A surface that mixes arginines with exposed hydrocarbon poses a double problem for a binder, which must accommodate charges that are costly to remove from water while fitting closely against nonpolar side chains. Such a site, spread over helices, loops and strands, was the one a nanobody faced on uracil phosphoribosyltransferase from Bacteroidota.

The target sequence was: MVINLSEGHSLVSNWVAELRDTEIQKDRMRFRRNLERIGEVAAYEISKILPAVDREVTTALGTANAQVLAEQPVLTTILRAGLPLHQGLLNYFDQADCAFVSAYRKHHPDGSFEIALEYYSSPDIEDRILILSDPMLATGASLVKRRSGLRYQNPELAEIIGSVLK

The starting nanobody was: EVQLVESGGGVVQPGGSLRLSCAASGSYFRILLMAWYRQAPGKQRELVALIISSGSTGSADSVKGRFTISRVNAKDTVYLQMNSLRPEDTALYYCYMEALVGSGDKEYWGQGTLVTVSS

Modelled complex:
């Protein structure tokens, strides 16, 4: 599933235009702030499709039921360019765990290369819902439900990252 | 100008512990990330652990559960607690910082502190 936040008009369209503008993008503080803003909007939209459970809450008017997130996602980002988007997501998923991915070219003696991934995570993230932040995918974050264990999937994850936002 | 000063390296037996520290000084607008890298003889420099401004951390699988990066509140000091040290952890350990300075993003490296794990 792909959700394009800039489809239609909104403040997201303004921020994307600023990110692409060759003069405005020179302001690195504003560039990072606009990515953070996009991450905040993305968190809201992503939360609508995450699993929820019913919970009773005690209010001043009595007991009410609310639907709340079933589990916190793992906020995953491509180092280092993904960090502003990651911060935007974290501002709203403020109980989420974090993971980080570094991607690089591994050169072979015969002149070929492959894309290698290194994962840097806090505690075990096996069977968790991942939200991947990658600004190189044209201004968006993507939801990637990780199959068992990030540590097992270097080539497949790189291909998934590259194809999710087509 | 930003400067990073590492300390805490030394010689330790396998299974031992060391705590590295890195203090940042100088003028910068905001720290984006601080990290520890290491470089063993004949190897490429590799990222060991990182901490971002929110306090969230990550570590490489080879050291997960043994090394912990932390940051002292209100200080620009980062630590690497290294437990259960192994001979393959022998390396020159570098402090790293990425920060906003003026209108740009800049990377800063320390000079390194040597950790030797040998029996």
């Amino acid at each position: 599933m792909v959700i394009n936040l800039s489809e239609g008009h909104s403040l997201v369209s303004n921020w994307v235009a600023e990110l692409r503008d060759t003069e405005i993008q020179k302001d690195r503080m504003r560039f990072r702030r606009n990515l953070e803003r996009i991450g905040e909007v993305a968190a809201y939209e992503i939360s609508k499709i995450l699993p929820a459970v019913d919970r009773e809450v005690t209010t001043a008017l009595g007991t009410a039921n609310a639907q709340v997130l079933a589990e916190q996602p793992v906020l995953t980002t491509i180092l280092r360019a993904g960090l502003p988007l990651h911060q935007g997501l974290l501002n709203y998923f403020d109980q989420a765990d974090c993971a980080f991915v570094s991607a690089y070219r591994k050169h072979h003696p015969d002149g070929s290369f492959e894309i290698a991934l290194e994962y840097y995570s806090s505690p075990d993230i096996e069977d968790r819902i991942l939200i991947l932040s990658d600004p190189m995918l044209a201004t968006g974050a993507s939801l990637v439900k990780r199959r068992s264990g990030l540590r097992y999937q270097n080539p497949e994850l790189a291909e998934i990252i590259g194809s999710v936002l087509k | 100008e930003v400067q990073l000063v590492e300390s805490g390296g030394g010689v330790v037996q396998p299974g031992g512990s060391l705590r590295l520290s890195c203090a940042a000084s100088g003028s910068y607008f905001r720290i984006l990330l601080m990290a520890w890298y290491r470089q063993a003889p004949g190897k490429q420099r590799e990222l060991v652990a990182l901490i971002i401004s929110s306090g969230s951390t990550g570590s490489a699988d080879s050291v997960k559960g043994r090394f912990t990066i932390s940051r002292v509140n209100a200080k620009d000091t980062v630590y690497l607690q290294m437990n259960s040290l192994r001979p393959e952890d022998t390396a020159l350990y570098y402090c790293y910082m990425e920060a906003l300075v003026g209108s740009g993003d800049k990377e800063y490296w320390g000079q390194g502190t040597l950790v030797t794990v040998s029996s």

Residues are numbered sequentially along each chain, not by an antibody scheme. Every structure and every effect on binding described here came from calculation, not from measurement. Each mutant was made from the current lead, the best design up to that point, and compared with it.

The first mutant, E107D in CDR3, was predicted to leave binding essentially unchanged. The glutamate had formed a salt bridge with target R80, which the shorter aspartate only grazed. The negative charge remained nearby, however, and binder K64 gained a hydrogen bond to the backbone of target S121. The starting design stayed the lead.

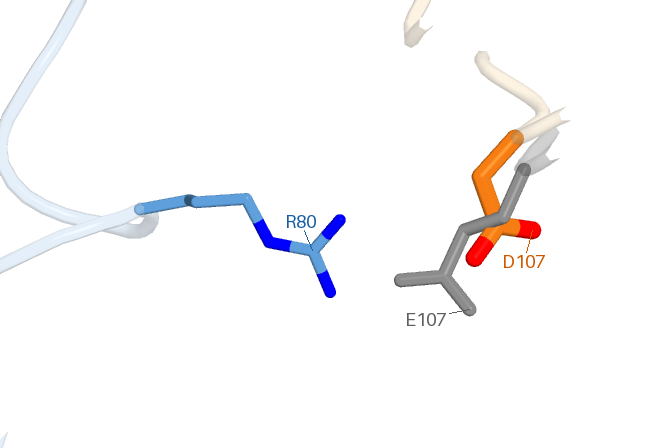
E107D beside target R80, with the old side chain in gray, the new one in orange and target residues in blue. The close-ups each come from a single predicted structure, whose polar contacts are dashed; a bond that most other predictions lack is treated as absent in the text.

For F29L and R30K together in CDR1, the predicted effect was neutral. Leucine gave up most of the phenylalanine's contact with target M29, and lysine lost the arginine's faint contact with target R32. Neither contact appeared essential, and the pair was not kept.

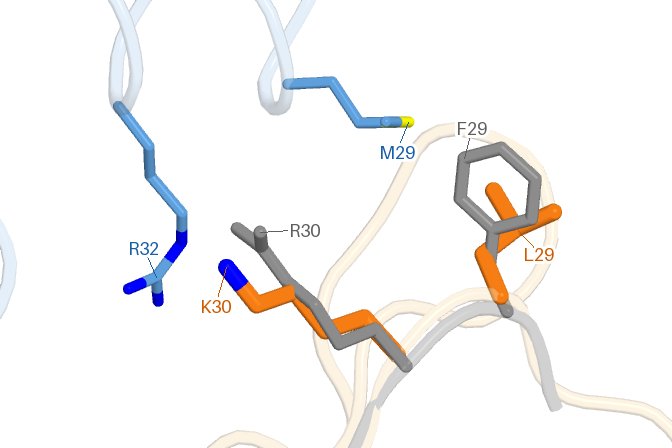
F29L and R30K with target M29 and R32.

Combining Y96K and D105T in CDR3 was predicted to diminish binding severely. Binder Y96 had hydrogen-bonded to target R80, while D105 lay at the fringe of target R28 and R32. The mutant could not be placed reliably. Adding a positive charge and removing a negative one near arginines was plausibly unfavorable, but the two effects could not be separated.

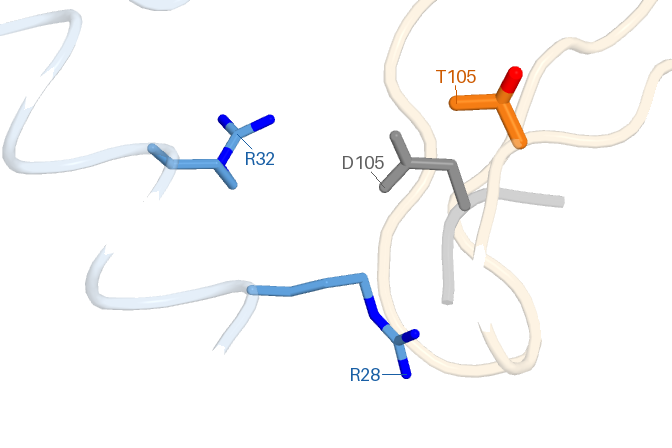
D105T with target R28 and R32.

G58M, in CDR2, had a strongly negative predicted effect. The glycine had lain just within reach of target F100, Y120, S121 and S122, next to binder S59, whose backbone hydrogen-bonded to that of S121. No dependable complex emerged with methionine, suggesting that this close approach left little room for a side chain.

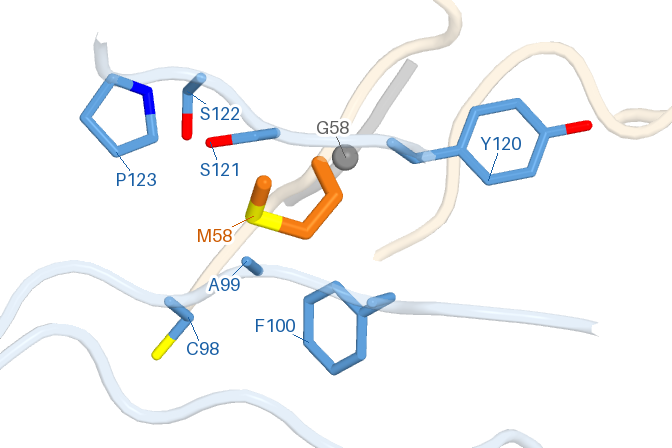
G58M among target C98, F100 and Y120 to P123.

The CDR3 pair G104K and D105Y was predicted to diminish binding. Both original residues had brushed target R28, and the aspartate also R32. The mutant's position was uncertain, so added bulk, lost flexibility and a more positive loop all remained possible causes.

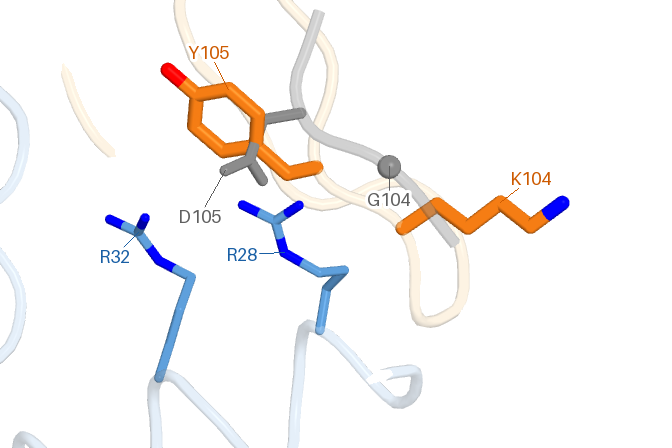
G104K and D105Y with target R28 and R32.

With L32A in CDR1, the predicted effect was negative. The leucine had rested against target R32, and the alanine mutant yielded no trustworthy arrangement. Arginine offers a hydrocarbon stem and a flat face as well as a charge, and a methyl group was probably too small to cover them.

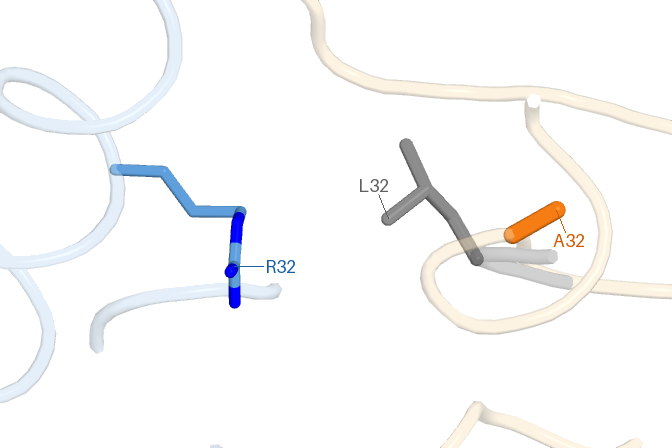
The binder's L32A beside target R32.

E98W in CDR3 was predicted to boost binding. A salt bridge to target R80 gave way to an indole ring lying against both R80 and L83, while binder L50 lost contact with target L79. Tryptophan can meet an arginine and a leucine at once, and this broader contact apparently outweighed the ion pair, perhaps because binder E107 still offered R80 a countercharge. This mutant became the current lead.

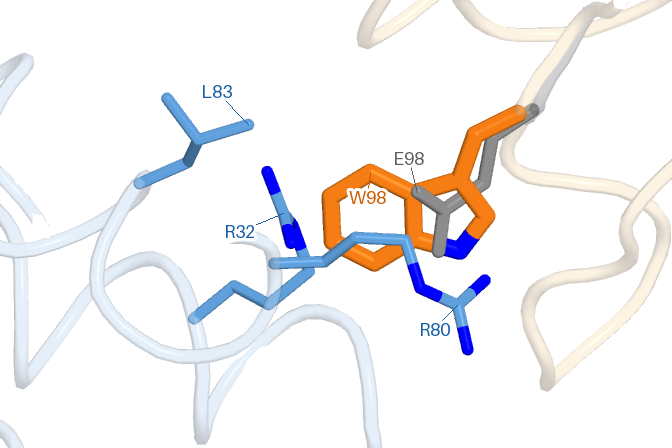
E98W with target R32, R80 and L83.

The next mutant carried S103N and D105E in CDR3, and its predicted effect was positive. In the lead, D105 had formed a salt bridge with target R28 alone. Glutamate, one methylene longer, lay along R28 and paired with both R28 and R32, whereas position 103 only skimmed R28 before and after. The extra reach was an attractive explanation, although neither substitution was tested alone. Both were carried forward.

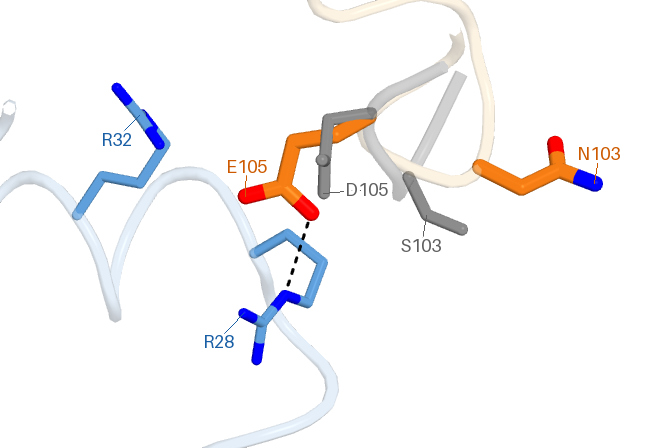
S103N and D105E with target R28 and R32.

Introducing L100K with E105Q in CDR3 was predicted to diminish binding. Binder L100 had leaned on target R32, next to the salt bridges of E105. In the mutant the nanobody shifted: K100 paired with target E36, and Q105 hydrogen-bonded to E36 and touched target Q87. Binder L32 moved from R32 to Q87, and the CDR2 contacts rearranged. The new interactions seemingly did not repay the loss of those with the arginines, and the lead was unchanged.

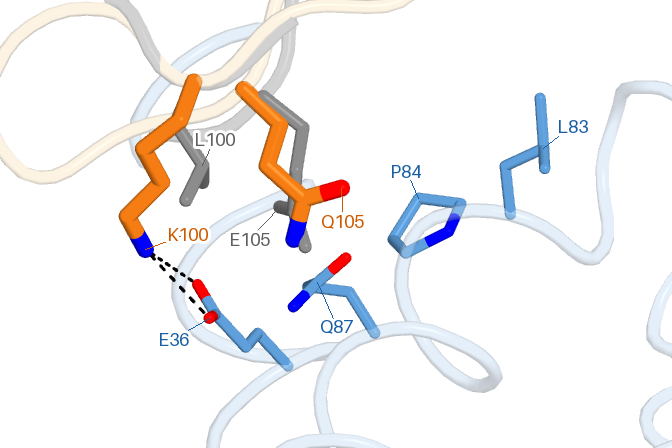
L100K and E105Q with target E36, L83, P84 and Q87, the old binder laid onto the new pose.

E107Q gave a negative predicted effect. Glutamine still lay against target R80, but a hydrogen bond replaced the salt bridge, and binder L100 lost contact with target R32. Since aspartate had been tolerated in the starting design, negative charge seemed to matter more here than side-chain length.

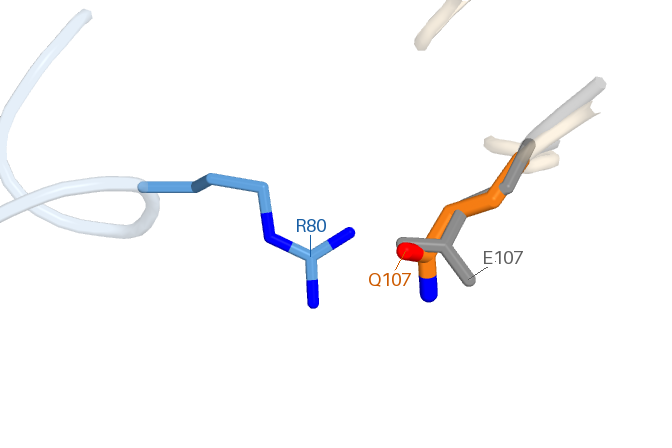
E107Q beside target R80.

T57Y in CDR2 made no appreciable difference to predicted binding. Threonine's hydrogen bonds to target S122 were exchanged for contact between the tyrosine and that serine. Elsewhere, binder L100 moved from target R32 to M29, while binder I52 and E107 lost their packing against target L83 and R80, respectively. The contacts did not make clear why these changes balanced, and threonine was retained.

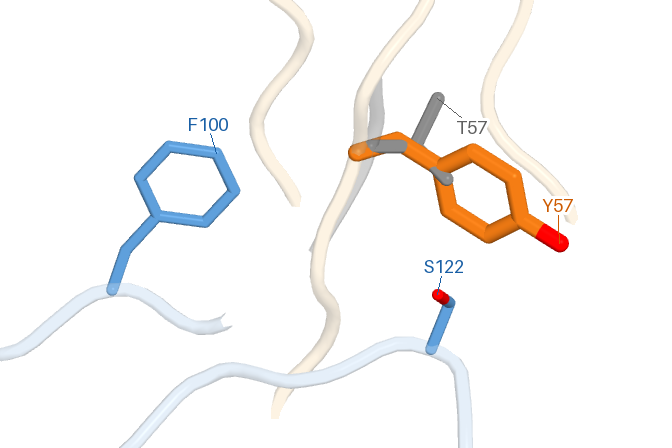
T57Y with target F100 and S122.

The predicted effect of R30S in CDR1 was negligible. Binder R30 had stood close to the like charge of target R32, and serine made no lasting contact. Removing the apparent repulsion brought no benefit, perhaps because water already screened it. The substitution was not adopted.

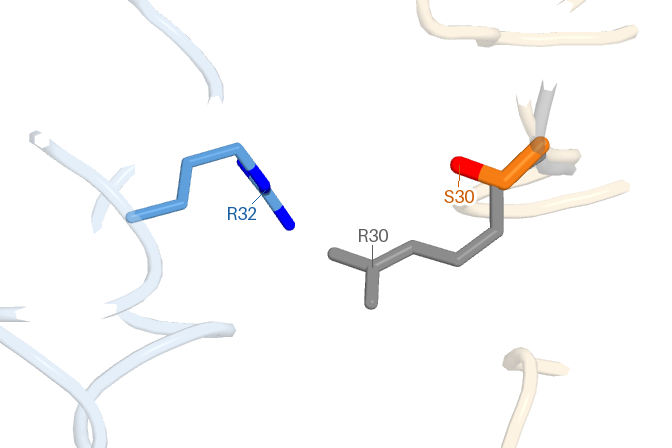
R30S near target R32.

G58R was predicted to diminish binding sharply. A long, charged side chain replaced the glycine beside target F100 and Y120, and no reliable binding geometry was found. As with methionine, crowding was the likely cause.

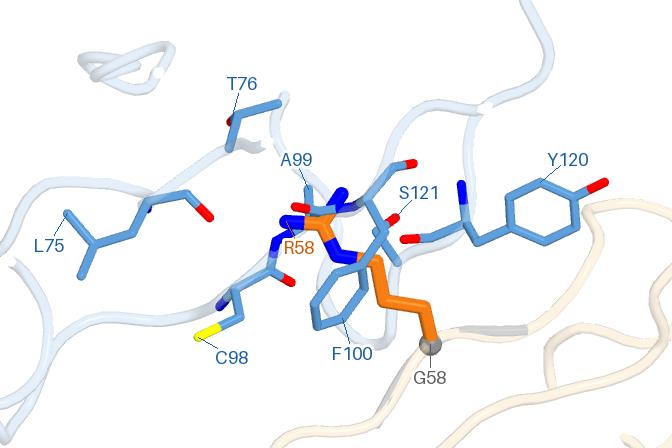
G58R laid onto the earlier pose, with target L75, T76, C98 to F100, Y120 and S121.

Pairing G58E with L100M also had a large negative predicted effect. The lead's contacts at these positions, with the target's strands and with its R32, could not be followed into the mutant, whose placement was unresolved. The earlier substitutions at position 58 cast suspicion on the glutamate, although this pair alone could not establish that.

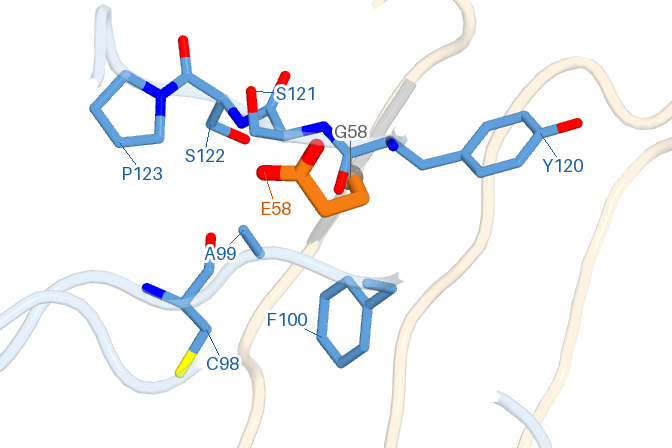
G58E laid onto the earlier pose, with target C98 to F100 and Y120 to P123.

L50Y in CDR2 was predicted to diminish binding greatly. The leucine had nestled against target F100 and Y120, and in the starting design L79 as well. The mutant had no convincing docked position. A larger, rigid ring bearing a hydroxyl probably could not fit this nonpolar space.

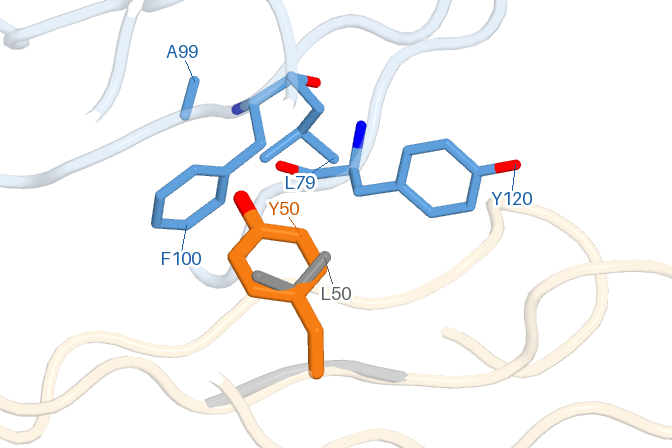
L50Y laid onto the earlier pose, with target L79, A99, F100 and Y120.

On its own, L100M was predicted to boost binding. Where leucine had touched target R32, methionine lay against target R28 and M29, although binder E107 lost some packing with target R80. The unbranched, flexible chain presumably followed the helical surface better while adding no charge. This result also pointed to G58E as the harmful member of the earlier pair. The mutant became the current lead.

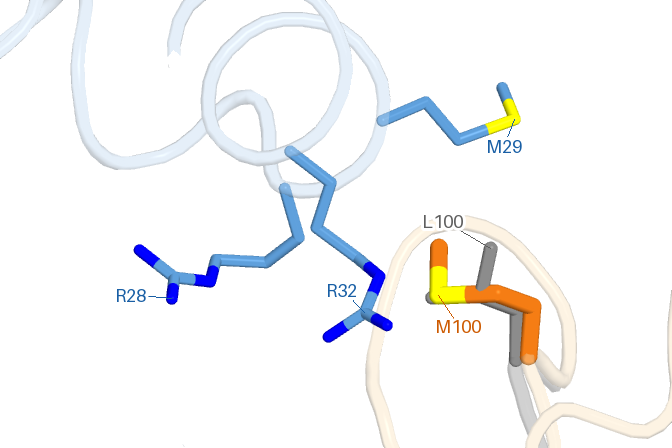
L100M with target R28, M29 and R32.

The best design overall thus combined E98W, L100M, S103N and D105E, all in CDR3. It was predicted to bind far better than the starting nanobody, with moderate confidence in the modelled interface. In that model, binder W98 also reached target R32, and N103 hydrogen-bonded to target D27 and the backbone of R28 and M29.

Its sequence was: EVQLVESGGGVVQPGGSLRLSCAASGSYFRILLMAWYRQAPGKQRELVALIISSGSTGSADSVKGRFTISRVNAKDTVYLQMNSLRPEDTALYYCYMWAMVGNGEKEYWGQGTLVTVSS

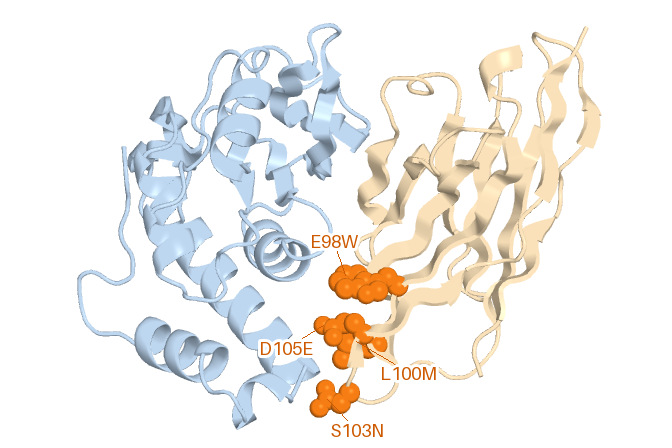
The final complex, with the target in pale blue, the binder in pale orange and side chains that differ from the start as orange spheres.

Taken together, the predictions favored meeting the target's arginines with both nonpolar surface and negative charge. The nonpolar surface came from binder L32 against R32, a large aromatic at 98 between R80 and L83, and methionine at 100 against R28 and M29. The charge came from an acid at 107 near R80 and a glutamate at 105 spanning R28 and R32, with Y96 and N103 adding hydrogen bonds, although positions 96, 103 and 105 were only ever changed in pairs. Against the target's strands, the predictions favored leucine at 50 and glycine at 58, beside the backbone contact of S59, while the substitutions tried at binder positions 29, 30 and 57 mattered little. They disfavored adding a side chain at 58, placing tyrosine at 50, shrinking L32, and making CDR3 more positive unless, as with W98, substantial packing was gained in return.